A nanobody against a TerB family protein

An arginine on a helix is the landmark of this site, with a stretch of mostly hydrophobic side chains beside it. It belongs to our target, a TerB family tellurite resistance protein from a Flavobacteriales bacterium. Every structure and binding verdict here comes from computation rather than measurement.

The target sequence: MSDWTKTDFMAYLLFYAAKTDLKVTEDELAIISENVDAETVSSIEKEINADNDIERIDKINSYVKENKCSEEEIDNLLEEIKKIYEADGKFDRLERMTFSFLRKTL

The starting nanobody: EVQLLESGGGLVQPGGSLRLSCAASGRTSGILLMAWFRQAPGKERELVSEILHNGFTDYADSVKGRFTISRDNSKNTLYLQMNSLKPEDTAVYYCNAIVRIGGGNREYWGQGTLVTVSS

A model of the two together, with the target as the first chain:
């Protein structure tokens, strides 16, 4: 169970998408910062950097199981995640499976 | 640094069942995605099913409802239960894994196990 607000969850998810290349680029950080205040960005970046990939997915699952976002919020999140995956010029098999999981779970 | 070894292939009659195993060894703690692919004679290798480390699964339409992918994390072993087998399922089946290693992801393949579905 996470103590996240919805904004914390949104930030975590966007950082999760961005970290396929280990470092979040300035362009990716700009995408995240459009939707999230600077204090939350800093806090969540610290949290996700301490997590391994398995922990990251488990946290996302736990939040989604215990909470629901509106349909509009989910659509906006998925569009931002798609921007993150397309920003590096690749959309590989792991990213497609992860996106499919997120789309079906959110 | 991950090795994948398939087993369980063989000759089976149409309508029969077979269970494939893929034992993963080496640095398996970083496995993020595992999959079964197959390649029939004269055809391109195709994805059959895959399982994300969190348990989320997906299947090719041609096998949905007949095949079940699963993973035993305690044994680092991937399975494919194949039911209601058809001659078109005849192929060499390959285990595949995407593993986080250091700064990136690496893809590993097994050597394959032959499944023949014939009268």
């Amino acid at each position: 169970m996470s103590d996240w607000t919805k904004t914390d969850f949104m930030a975590y998810l966007l950082f999760y998408a961005a970290k396929t290349d280990l470092k979040v680029t300035e362009d990716e950080l700009a995408i995240i910062s459009e939707n999230v205040d600077a204090e939350t960005v800093s806090s969540i970046e610290k949290e996700i950097n301490a997590d391994n990939d398995i922990e990251r997915i488990d946290k996302i699952n736990s939040y989604v199981k215990e909470n629901k976002c509106s349909e509009e919020e989910i659509d906006n999140l998925l569009e931002e995640i798609k921007k993150i995956y397309e920003a590096d010029g690749k959309f590989d098999r792991l990213e497609r499976m992860t996106f499919s999981f997120l789309r079906k779970t959110l | 640094e991950v090795q994948l070894l398939e087993s369980g292939g063989g000759l089976v009659q149409p309508g029969g069942s077979l269970r494939l195993s893929c034992a993963a060894s080496g640095r398996t703690s970083g496995i993020l995605l595992m999959a079964w692919f197959r390649q029939a004679p004269g055809k391109e290798r195709e994805l059959v099913s895959e399982i994300l480390h969190n348990g989320f699964t997906d299947y090719a339409d041609s096998v949905k409802g007949r095949f079940t992918i699963s993973r035993d994390n305690s044994k680092n072993t991937l399975y494919l239960q194949m039911n209601s087998l058809k001659p078109e399922d005849t192929a060499v089946y390959y285990c595949n894994a995407i593993v986080r290693i250091g700064g990136g992801n690496r893809e590993y393949w097994g050597q394959g196990t032959l499944v023949t579905v014939s009268s």

Numbering runs sequentially along each chain, without an antibody scheme. That arginine is target R93, and the binder surrounds it with L33, F37, E50, N96, I98 and E107. The binder's CDR2 loop covers target I54, I57, M97 and F101, while R100 in CDR3 pairs with target D53. Each mutant is built on the best design so far, the incumbent, and compared with it.

1. We begin with H53L and N96W. The predicted call: worse. In CDR2, L53 keeps the histidine's contact with target I54 but loses I57. In CDR3, W96 rests against target R93 where asparagine made a hydrogen bond, and binder I98 and E107 let go of that arginine. Bulk may be a poor substitute for polar partners there.

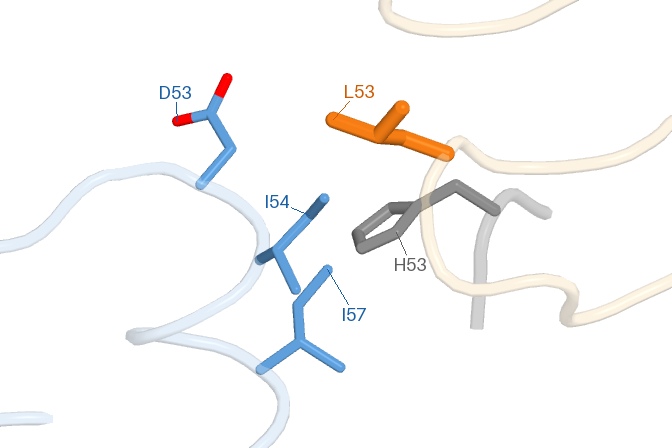
H53L beside target D53, I54 and I57, with the old side chain gray, the new one orange and target residues blue. Here and below, any dashes link polar atoms that lie close in one sampled model; some don't hold up in repeat predictions, and the text doesn't count them.

2. As far as predicted binding goes, R100S with G103R, both in CDR3, is beneficial. Serine gives up the salt bridge to target D53, and R103 finds no lasting partner. The gains come elsewhere: binder L32 reaches target I54, while binder H53 and N105 hydrogen-bond to target D58 and D53, respectively. Perhaps removing the long arginine lets the loops settle differently. Both substitutions pass into the new incumbent.

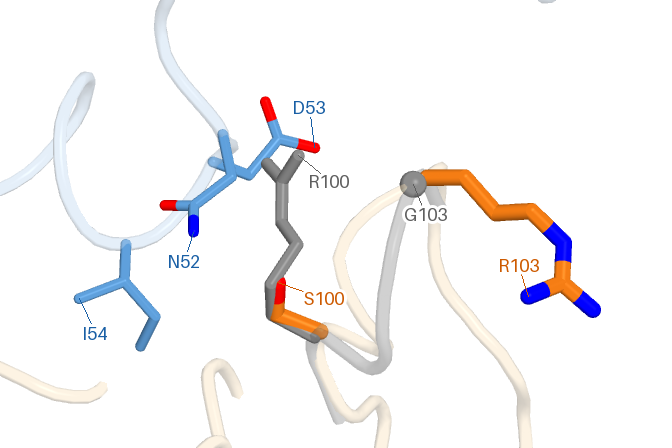
R100S and G103R with target N52, D53 and I54, the old binder overlaid on the new pose.

3. Combining I51M and L52P in CDR2 renders the binder far less potent in the prediction. Binder I51 only grazed target M97, but L52 packed against it, and the mutant has no reliable placement to inspect. Proline may distort the loop, though we cannot separate the two changes.

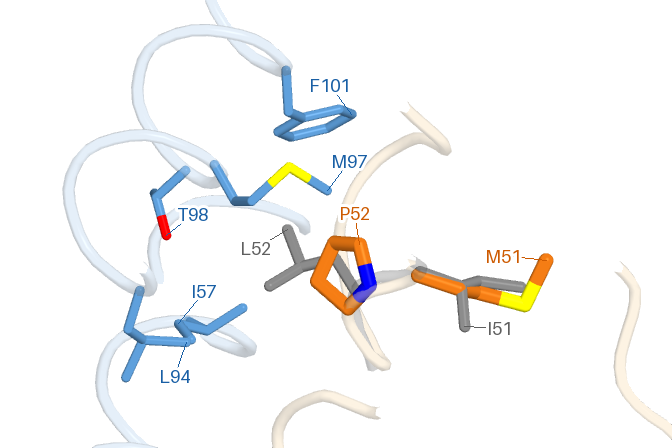
L52P and I51M on the earlier pose, near target I57, L94, M97, T98 and F101.

4. Here is the binder carrying F56M and D58W, which is predicted to underperform the incumbent. Its F56 ring spanned target M97, S100, F101 and K104; methionine retains only M97 and F101. W58 lies against M97, as the aspartate did. Despite some new packing elsewhere, the narrower coverage at position 56 may be the cost.

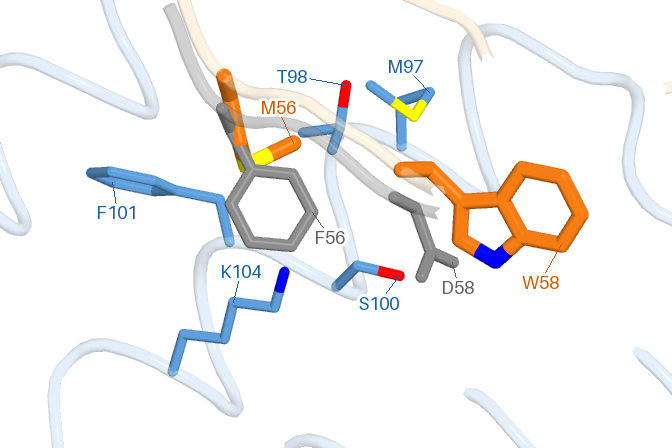
F56M and D58W with target M97, T98, S100, F101 and K104.

5. Next come N54L and S100R. The computed call: much worse. Binder L54 packs against target I57 and F101, where asparagine made little contact. But the restored R100 lies against target L22, and the contacts that binder L32, H53 and N105 gained in mutant 2 vanish. I suspect the arginine, although the leucine may share the blame.

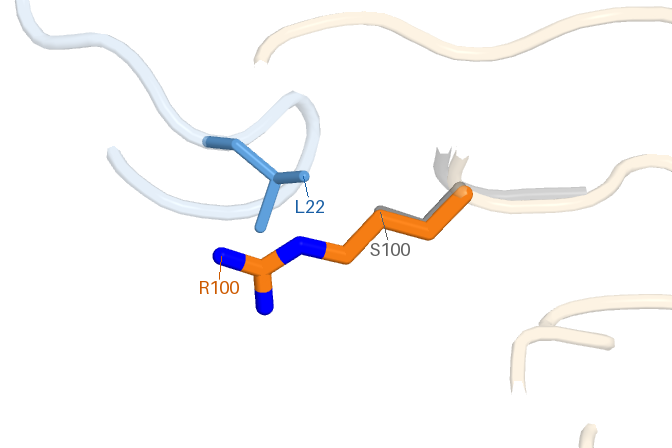
S100R and target L22, the old binder overlaid on the new pose.

6. For modelled binding, N54S with T57N is strongly detrimental. Binder S54 now touches target F101, and position 57 remains at the fringe of target M97. Those local changes explain little, but binder H53 and N105 lose their hydrogen bonds, suggesting a wider shift.

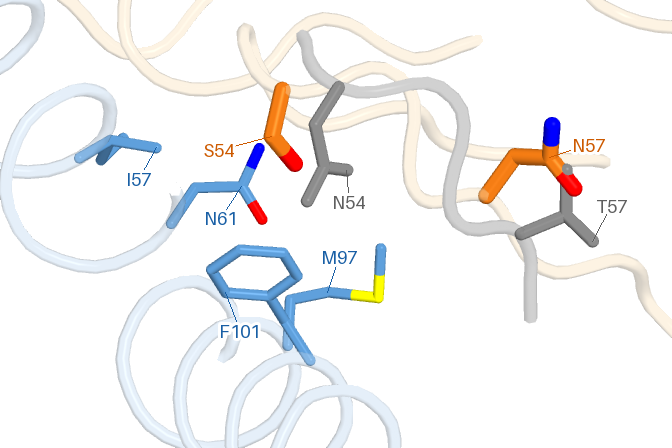
N54S and T57N with target I57, N61, M97 and F101.

7. G30W and N105H together leave the binder much less potent, as computed. In CDR1, tryptophan adds packing on target N52 and I54, which glycine hardly reached. H105 bonds to target D92 instead of D53, and binder E50 gains a salt bridge to target R96. Added contacts evidently guarantee nothing; losing the D53 bond or a flexible glycine may outweigh them.

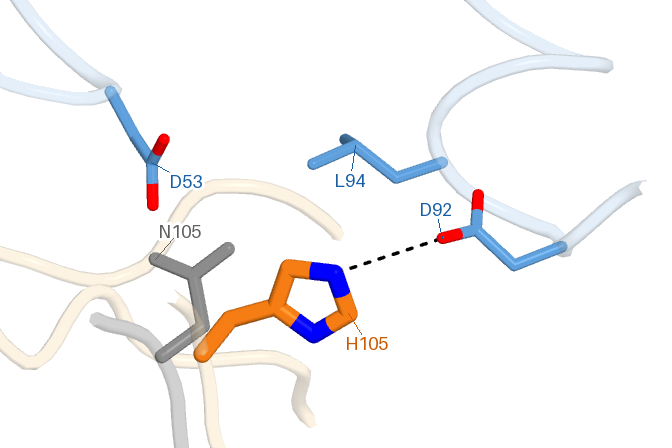
N105H with target D53, D92 and L94.

8. Now take S100R with E107Q, a mutant expected to bind less well than the incumbent. R100 touches target L22 and recovers its salt bridge to target D53, while Q107 reduces the salt bridge with target R93 to a hydrogen bond. The same contacts disappear as in mutant 5, strengthening the suspicion that R100 works against them.

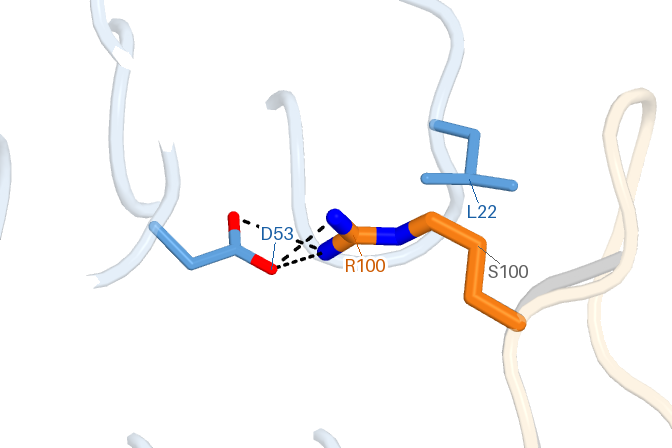
S100R with target L22 and D53, the old binder overlaid on the new pose.

9. For I31P with D58N, the predicted call is worse. Binder position 31 goes from brushing target I54 to no steady contact, and N58 packs on target M97 just as aspartate did. The contacts offer no clear explanation.

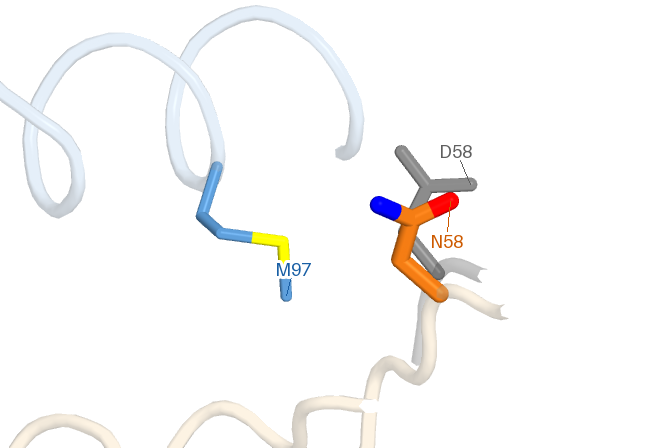
D58N beside target M97.

10. Where predicted binding is concerned, E50V with N54W is highly detrimental. No trustworthy complex emerges. Valine cannot reproduce the salt bridge from binder E50 to target R93, and tryptophan may crowd the space near target F101 that asparagine only skimmed. Either could be responsible.

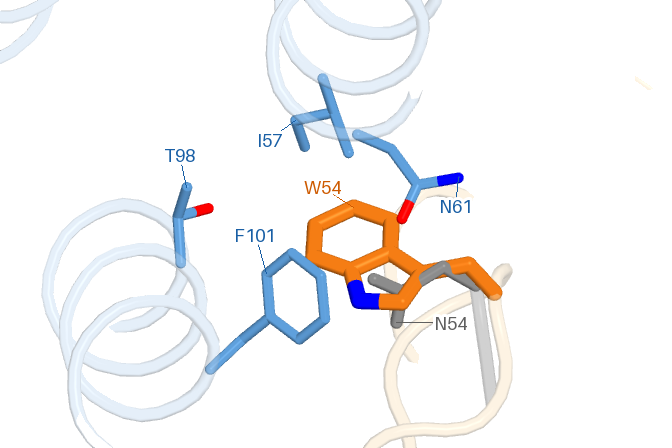
N54W on the earlier pose, near target I57, N61, T98 and F101.

11. I51F and N96Q make the binder less potent in the model. Binder position 51 still scarcely meets target M97. Q96 preserves the hydrogen bond to target R93, but binder E107 loses its salt bridge there. As in mutant 1, a larger residue at 96 may displace its acidic neighbor.

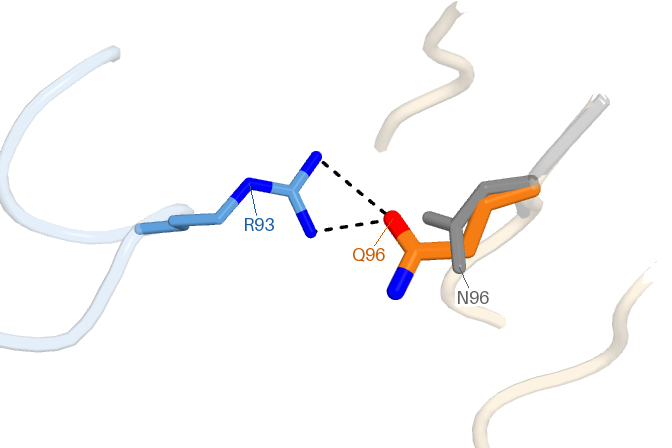
N96Q and target R93, the old binder overlaid on the new pose.

12. The binder with L33N and I51Y is predicted to fall short of the incumbent. In CDR1, L33 packed against target R93, L94 and M97. Asparagine hydrogen-bonds to R93 and keeps L94 but loses M97, as does binder D58, while Y51 stays peripheral. Uncovering that greasy methionine plausibly costs more than the new bond returns.

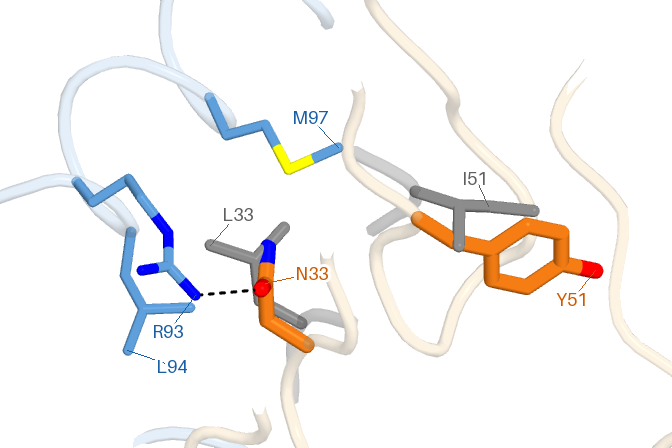
L33N and I51Y with target R93, L94 and M97.

13. Now N54I and I98L. The computed call: better. Binder I54 packs against target I57, N61 and F101, where asparagine made only glancing contact. L98 engages target L94, whereas isoleucine just brushed R93, and binder H53 regains target I57. Both substitutions put hydrocarbon against hydrophobic surface, so either may contribute, and both join the incumbent.

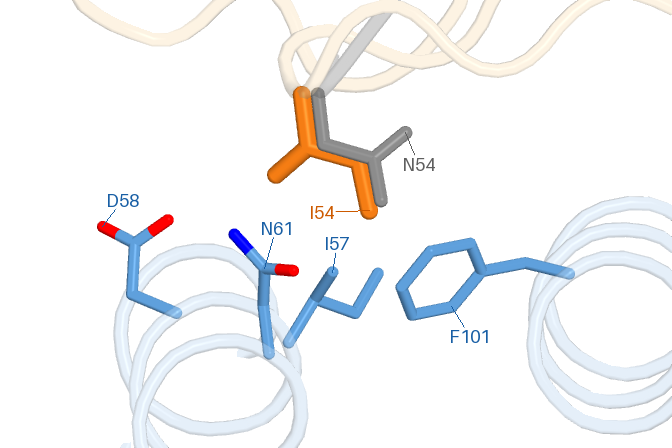
N54I with target I57, D58, N61 and F101.

14. In terms of predicted binding, L32I with F56H is about neutral. Binder I32 keeps target I54 and L94 but drops D53. H56 covers the same residues as phenylalanine and adds hydrogen bonds to target S100 and the F101 backbone. Gains and losses may cancel, and the incumbent stays.

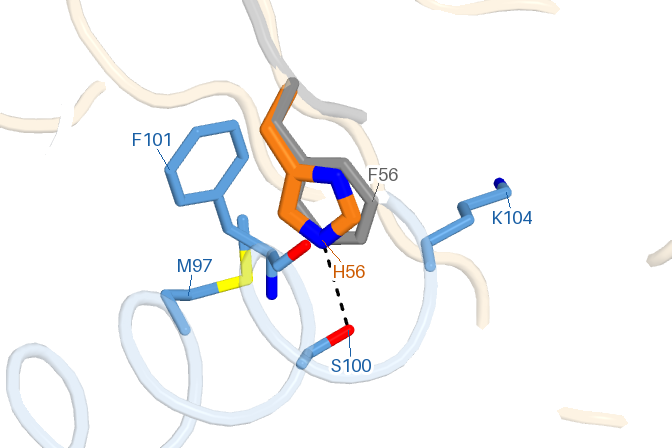
F56H with target M97, S100, F101 and K104.

15. G30N and F56Y leave the modelled binder neither clearly more nor less potent. Like glycine, N30 hardly reaches target I54. Y56 preserves the ring's packing and hydrogen-bonds to target S100, including its backbone. Ring coverage seems to matter more than these extra bonds, and we keep the incumbent.

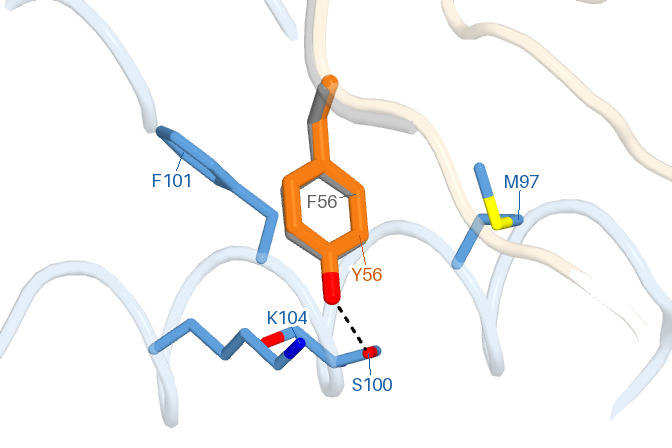
F56Y with target M97, S100, F101 and K104.

16. This mutant carries L52R and N105H, and is predicted to trail the incumbent badly. It cannot be placed with confidence. Arginine puts a charge where leucine met target M97, and histidine replaces the asparagine bonded to target D53. Both positions have figured in steep drops before, always with a second substitution.

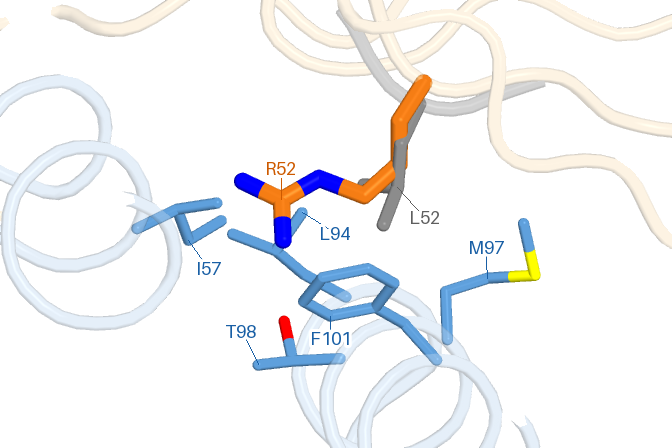
L52R on the earlier pose, near target I57, L94, M97, T98 and F101.

17. For H53L with E107V, the predicted call is far worse. Again there is no dependable pose. Binder H53 packed on target I54 and I57 and hydrogen-bonded to target D58, while E107 paired with target R93. Neither hydrophobic replacement can supply those polar interactions, which probably help orient the binder.

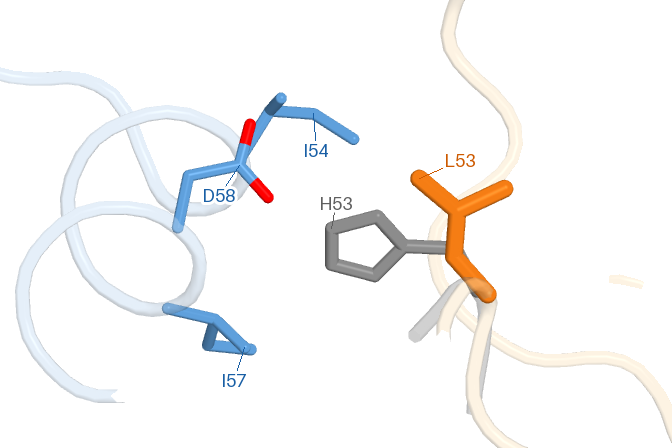
H53L on the earlier pose, near target I54, I57 and D58.

The best design is therefore mutant 13, carrying R100S, G103R, N54I and I98L. It is predicted to bind far better than the start, with moderate confidence in the interface.

Its sequence: EVQLLESGGGLVQPGGSLRLSCAASGRTSGILLMAWFRQAPGKERELVSEILHIGFTDYADSVKGRFTISRDNSKNTLYLQMNSLKPEDTAVYYCNALVSIGRGNREYWGQGTLVTVSS

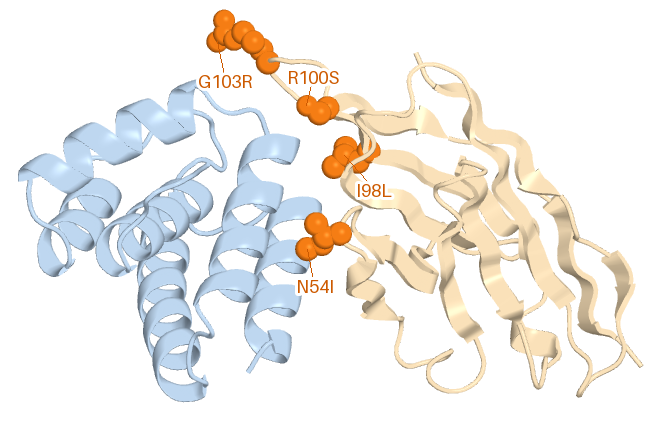
The final complex, with the target pale blue, the binder pale orange and side chains that differ from the start as orange spheres.

So what does this target want? Since substitutions came in pairs, the lessons for single positions are inferences. Around target R93, the predictions favor acidic E50 and E107 and a compact polar N96, with framework F37 packed alongside. Over target I54, I57, L94, M97 and F101, they favor aliphatic binder residues: L32, L33, L52, I54 and L98. Binder position 56 suits an aromatic ring, whether phenylalanine, tyrosine or histidine. For the target's aspartates, the favored arrangement has binder H53 bonding to D58 and binder N105 to D53, with a small serine at binder position 100.

The predictions discourage arginine at binder position 100, extra bulk at 96, proline or charge at 52, and removing the acids that face target R93. Above all, they favor judging a substitution by the whole interface, since a new contact often comes with losses elsewhere.